# Nanobody substitutions against a Sel1 repeat family protein

The binder covers a surface of helices and loops on a Sel1 repeat family protein from Pseudomonadota, where methionine, leucine and alanine side chains lie among acidic ones. Nothing here has been assayed: structures and effects on binding alike are computed.

Target sequence: MPFSDIEIQPGGLLGADANADEFYQAGLACAAGVGSEMDLISAHKWFNLAVSKGHEEARVQRQEMADMLSSEEVKVALSSARDWLSLAN

Starting nanobody (VHH): EVQLVESGGGLVQPGGSLTLSCAASGFTVSTNVMAWYRQAPGKKRELVAGIFKSGFTIYMDSVKGRFTISRDNAKNSVYLQMNSLRAEDTAVYYCARIAGATGKKLKVDHWGQGTLVTVSS

Co-folded model of the target and the binder:
Amino acid sequence: MPFSDIEIQPGGLLGADANADEFYQAGLACAAGVGSEMDLISAHKWFNLAVSKGHEEARVQRQEMADMLSSEEVKVALSSARDWLSLAN
Amino acid sequence: EVQLVESGGGLVQPGGSLTLSCAASGFTVSTNVMAWYRQAPGKKRELVAGIFKSGFTIYMDSVKGRFTISRDNAKNSVYLQMNSLRAEDTAVYYCARIAGATGKKLKVDHWGQGTLVTVSS
Repeated sequence: MPFSDIEIQPGGLLGADANADEFYQAGLACAAGVGSEMDLISAHKWFNLAVSKGHEEARVQRQEMADMLSSEEVKVALSSARDWLSLAN
Repeated sequence: EVQLVESGGGLVQPGGSLTLSCAASGFTVSTNVMAWYRQAPGKKRELVAGIFKSGFTIYMDSVKGRFTISRDNAKNSVYLQMNSLRAEDTAVYYCARIAGATGKKLKVDHWGQGTLVTVSS
């Protein structure tokens, strides 16, 4: 029997000082549904943050998320990344 | 016409290995997102593994480290290498082409007919 039902979403413990690879790994975890349900909007957010920190491989994965998602979902992911940065700073 | 034909299923002992194959026709595997799903008796069909156009792969937690999805673009085929098989892996396995996603689920537009994998002593 679990003593806690609190589930940490991928990237949930990251702060604004996270390095590019930490953001990239959070994106991969969201895309794969590791530790939580698969969430491609969140994956795009984390890949976008990784790109902003200079992670080149994340550009490819960000684009693949954008190709899979609707334009409205991509807009949600982009605003989510901006909102996250505002709160984390 | 789009067709996906799975093969390679069978009876295997726990700890054993199988390679599933999915021969695709009517489209190019390398320019599409492809996936394997499985359905055990009495359960809903669930995503097992996926391979994106870039070659990026995803796996459900219970198969990570044991299963590998791959593709061979020259043969227009997708594979699922299954190692360290367990009784819980018993299911009909389906090859799938993905047409897009919601933020939470992949949208399948074509299914294969399925191939049965039975893991039993």

Numbering runs sequentially along each chain and follows no antibody scheme. All substitutions are in the binder, and each trial is built on and compared with the best design so far.

## Trial 1: F to D at position 52, S to K at 54, F to R at 56, T to S at 102

In CDR2, F52 rests on target E64, M65 and M68, S54 hydrogen-bonds to target E64, and F56 covers target L28, A31 and Q61. In CDR3, T102 grazes target L40, L69 and E73.

Following these substitutions, predicted binding is greatly reduced, and the starting design stays. No reliable pose emerges. Placing charges where aromatic rings met largely nonpolar surface is a plausible cause, though no substitution is isolated.

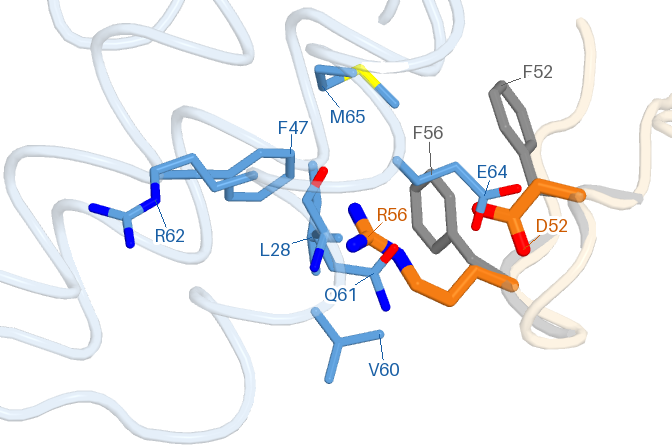
F to D at position 52 and F to R at 56, overlaid on the earlier pose, with old side chains gray, new ones orange and target residues, including L28, Q61, E64 and M65, blue. These views use one predicted model apiece and draw its polar contacts as dashes; the description keeps to bonds found in a majority of the models.

## Trial 2: F to M at position 56, K to H at 104

F56 lies against target L28, A31 and Q61, while K104 in CDR3 forms a salt bridge with target D39.

This pair is predicted to help binding and is carried forward. M56 retains target L28 and A31. H104 trades the salt bridge for packing against target E37 and D39 and hydrogen bonds to E37 and the M38 backbone. Broader engagement of this loop may explain the gain, but either substitution could be responsible.

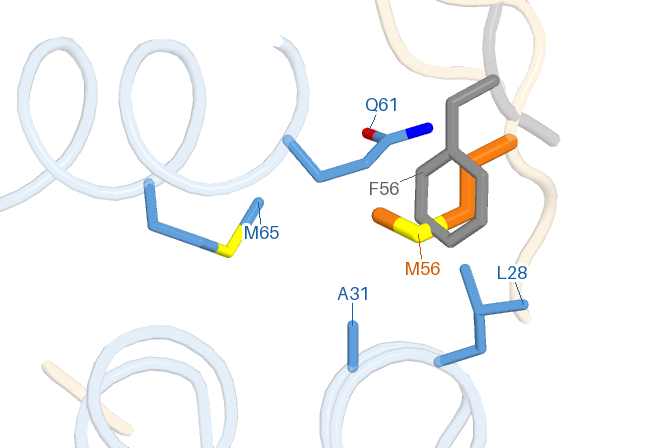
F to M at position 56, with target L28, A31, Q61 and M65.

## Trial 3: K to N at position 53

K53 in CDR2 leans on target E64 and hydrogen-bonds to it through its own backbone.

Swapped into the best design so far, asparagine impairs modelled binding and is set aside. The backbone bond survives but the packing does not, probably because the shorter side chain lacks the reach.

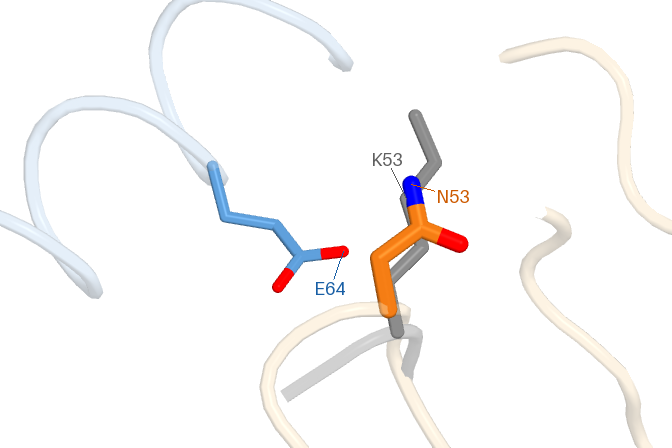
K to N at position 53, with target E64.

## Trial 4: A to F at position 101

A101 in CDR3 sits against target M68, and their backbones share a hydrogen bond.

Predicted affinity with phenylalanine is compromised, so alanine stays. F101 touches target M38, D39, L40, M68 and L69, and binder K53 gains a salt bridge to target D67. However, the backbone bond to M68 disappears, as do those from binder G103 to target L40 and E73. The ring seems to displace CDR3, costing more than the added packing returns.

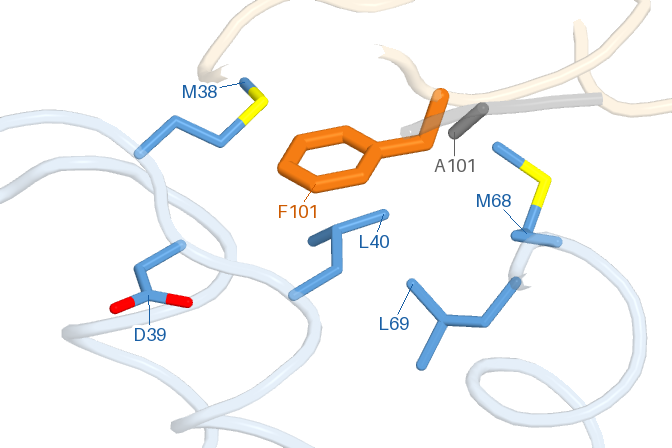
A to F at position 101, with target M38, L40, M68 and L69.

## Trial 5: V to T at position 33, A to V at 101, T to Y at 102, H to W at 104

V33 in CDR1 and A101 both contact target M68. T102 brushes target L40, L69 and E73, and H104 holds target E37 through D39.

This variant is expected to bind far worse and is dropped. Its placement is uncertain. The larger CDR3 side chains may crowd the interface, although their effects cannot be separated from that of T33.

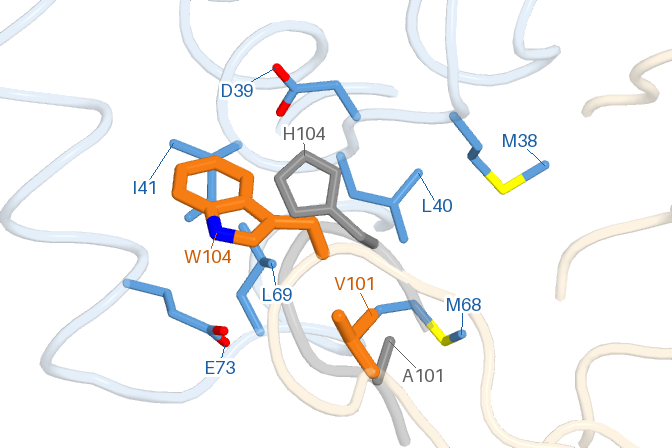
H to W at position 104 and A to V at 101, with target M38, D39, L40 and M68.

## Trial 6: F to Y at position 52, I to V at 98, G to K at 100, G to S at 103

F52 contacts target E64, M65 and M68. In CDR3, I98 and G100 scarcely reach target M68, while the G103 backbone hydrogen-bonds to target L40 and E73.

In predicted binding, this set outperforms the best design so far and is adopted. Y52 adds packing on target A31 and a hydrogen bond to its backbone. K100 bonds to the target D67 backbone and rests on M68, whereas V98 remains peripheral. S103 keeps glycine's bonds, adds others to target D39 and the L40 and I41 backbones, and lies against I41. Binder I58 also gains contact with target M38. The likely benefit is new hydrogen bonding that preserves existing contacts, though this trial cannot apportion credit.

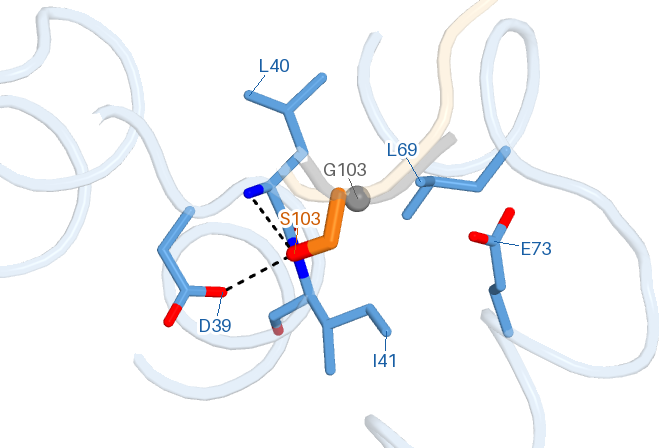
G to S at position 103, with target D39, L40, I41 and E73.

## Trial 7: K to N at position 53

K53 now forms a salt bridge with target D67 alongside its contacts with target E64.

Following the change to asparagine, computed binding is sharply reduced, and lysine is retained. No dependable pose results. Losing the charge pair may explain why the penalty exceeds that in trial 3.

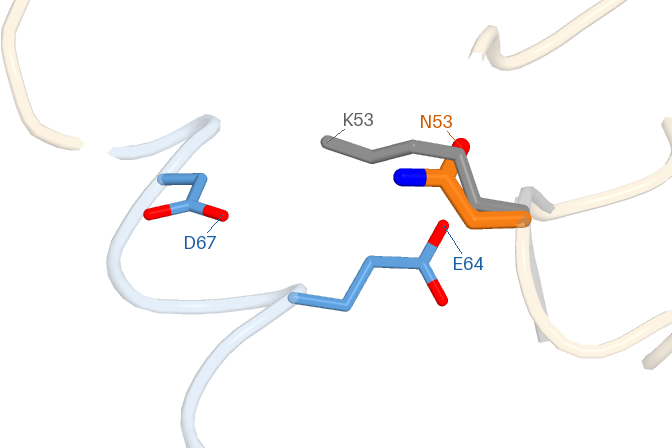
K to N at position 53, overlaid on the earlier pose, with target E64 and D67.

## Trial 8: K to N at position 53, S to L at 54, I to N at 58, A to Y at 101

K53 engages target E64 and D67, S54 hydrogen-bonds to target Q61 and E64, I58 in CDR2 covers target A32 and M38, and A101 holds target M68.

Together these substitutions badly hurt predicted binding and are discarded. New contacts cannot be assigned, but N53 and an aromatic residue at 101 are each unfavorable alone, so both probably contribute.

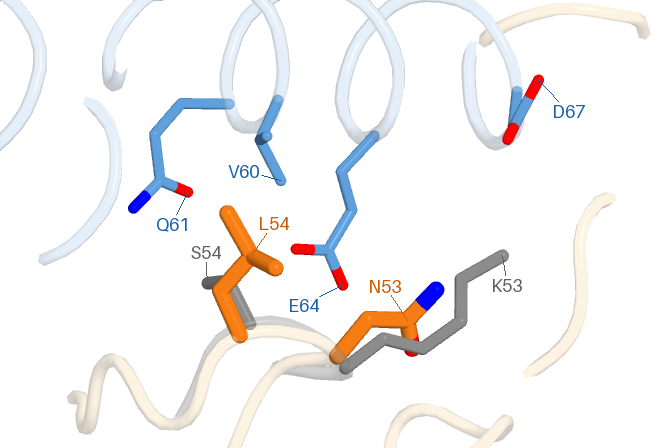
S to L at position 54 and K to N at 53, overlaid on the earlier pose, with target Q61, E64 and D67.

## Trial 9: H to Y at position 104

H104 fits against target E37 and D39 and hydrogen-bonds to E37 and the M38 backbone.

Placed in the best design so far, tyrosine severely impairs modelled binding and is not kept. The pose is unresolved. The longer side chain presumably cannot reproduce histidine's hydrogen-bond geometry.

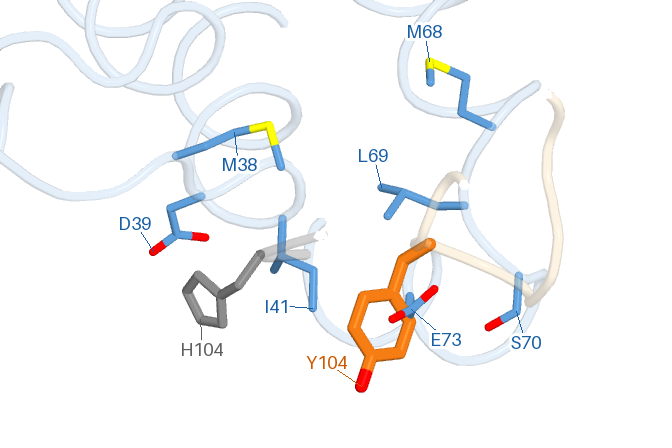
H to Y at position 104, overlaid on the earlier pose, with target M38, D39 and I41.

## Trial 10: K to G at position 100

K100 bonds to the target D67 backbone and lies along M68.

Expected affinity for this reversion is lower, so lysine remains. Glycine only skims target M68, and binder I58 loses target M38. This isolates a substitution from trial 6 and suggests that lysine's contacts account for some of that gain.

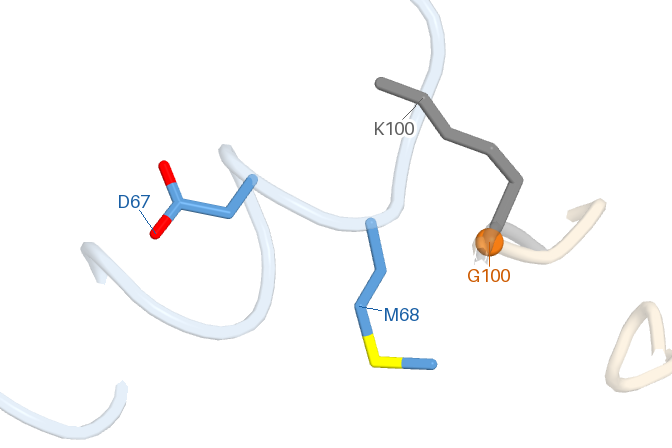
K to G at position 100, with target D67 and M68.

## Trial 11: L to F at position 106

L106 in CDR3 rests on target M38.

The phenylalanine variant is predicted to bind better and is kept. F106 reaches both target M38 and M68, probably because its broad ring can span these flexible, sulfur-containing side chains, which pair well with aromatics.

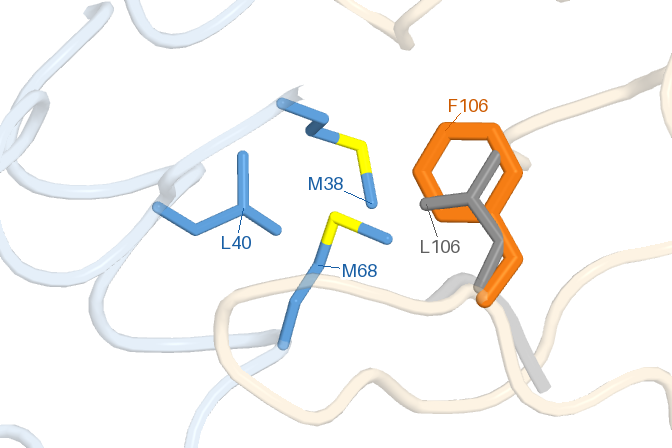
L to F at position 106, with target M38, L40 and M68.

## Trial 12: K to R at position 105

K105 in CDR3 makes only glancing contact with target M38.

In computed binding, the arginine variant roughly matches the best design so far, which stays unchanged. R105 is equally peripheral, so exchanging these positive residues apparently matters little.

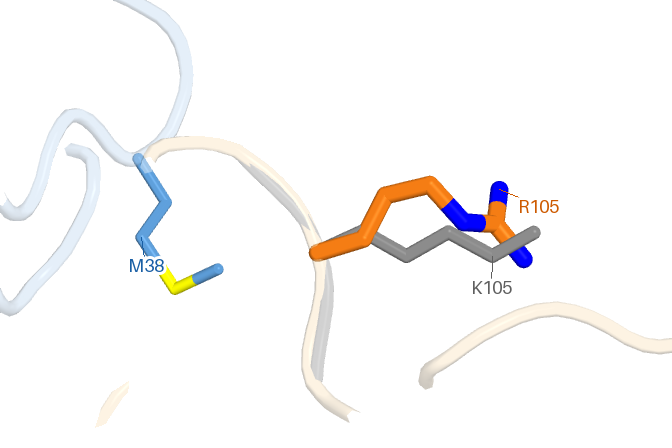
K to R at position 105, with target M38.

## Trial 13: I to A at position 58, K to I at 100, H to K at 104, K to V at 105

I58 contacts target A32 and M38, K100 holds target D67 and M68, H104 engages target E37 through D39, and K105 grazes target M38.

Following these substitutions, predicted binding falls steeply, and none is retained. No trustworthy pose is found. Accumulated losses of packing and hydrogen bonding are a likely cause, but no single change can be blamed.

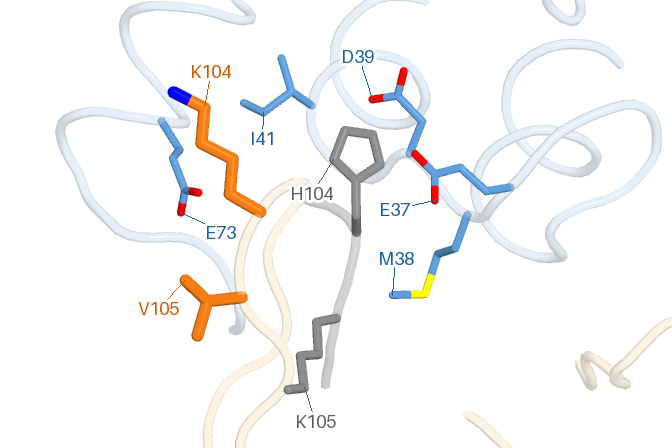
H to K at position 104 and K to V at 105, overlaid on the earlier pose, with target E37, M38 and D39.

## Trial 14: S to W at position 103

S103 hydrogen-bonds to target D39, L40, I41 and E73.

Tryptophan greatly hurts modelled binding and is rejected. W103 keeps the backbone bonds to target L40 and E73 and touches D39 and I41, but serine's additional hydrogen bonds vanish. Binder H104 also loses target E37 and M38, suggesting that the bulky ring dislodges its neighbor.

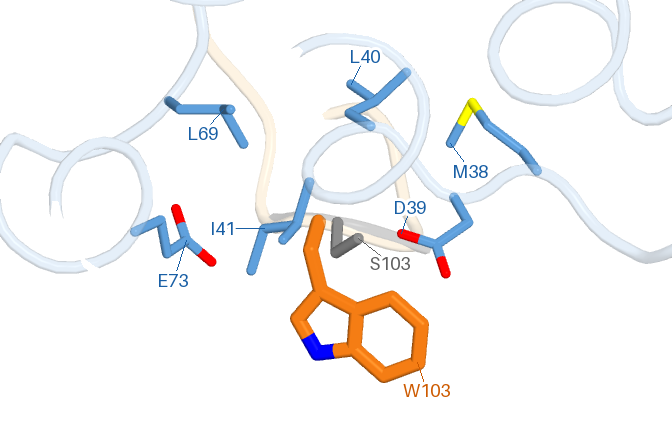
S to W at position 103, with target D39, L40, I41 and E73.

## Trial 15: T to A at position 102

T102 only lightly contacts target L40, L69 and E73.

Introduced into the best design so far, alanine strongly impairs predicted binding, so threonine stays. The variant has no reliable pose, and threonine's sparse contacts do not explain the loss. It may support the shape of CDR3.

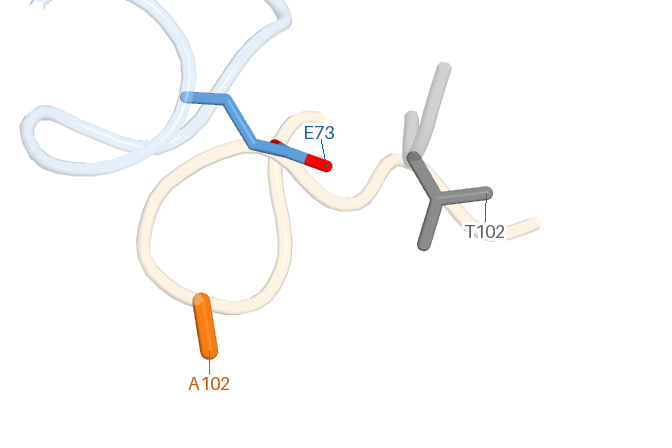
T to A at position 102, overlaid on the earlier pose, with target E73.

## Trial 16: S to R at position 54, I to Y at 58, K to T at 105, F to R at 106

S54 bonds to target Q61 and E64, I58 covers target A32 and M38, K105 brushes target M38, and F106 spans target M38 and M68.

Predicted affinity for this set is severely compromised, and it is dropped. The binding geometry is uncertain. Crowding in CDR2 and a charge against the methionines are possible causes that this trial cannot distinguish.

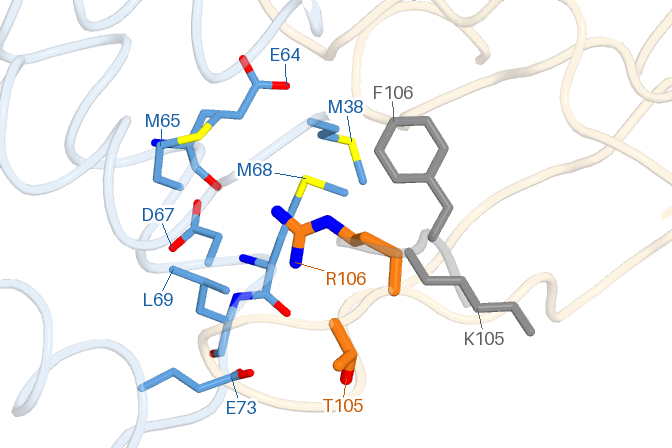
F to R at position 106 and K to T at 105, overlaid on the earlier pose, with target M38 and M68.

## The final design and what the target favors

The overall best design comes from trial 11 and is predicted to bind far better than the start, with a confidently modelled interface. It carries M56 and H104 from trial 2, Y52, V98, K100 and S103 from trial 6, and F106.

Final sequence: EVQLVESGGGLVQPGGSLTLSCAASGFTVSTNVMAWYRQAPGKKRELVAGIYKSGMTIYMDSVKGRFTISRDNAKNSVYLQMNSLRAEDTAVYYCARVAKATSHKFKVDHWGQGTLVTVSS

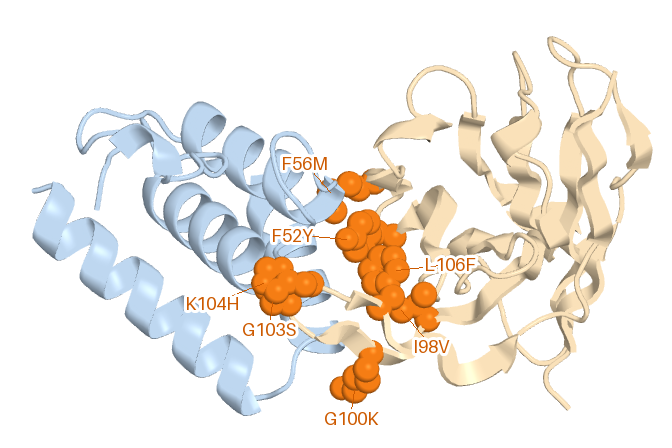
The final complex, with the target pale blue, the binder pale orange and side chains that differ from the start as orange spheres.

The predictions favor nonpolar cover for target M38 and M68, supplied by binder V33, Y52, I58, A101 and F106, with an aromatic ring preferred to leucine at 106. Binder M56 extends this cover to target L28 and A31.

Around that patch, they favor closely fitting polar side chains: lysines at binder positions 53 and 100 near target D67, serine at 54 for target Q61 and E64, and serine at 103 with histidine at 104 along target E37 through I41. Binder framework residue K64 also bonds to the target G33 backbone.

They disfavor bulky rings at binder positions 101 and 103, tyrosine at 104, and shortening the lysines at 53 and 100. Added packing appears not to repay lost hydrogen bonds in CDR3. Light contact is also no guarantee that a position is free to change: 105 accepts arginine, but 102 strongly prefers threonine to alanine.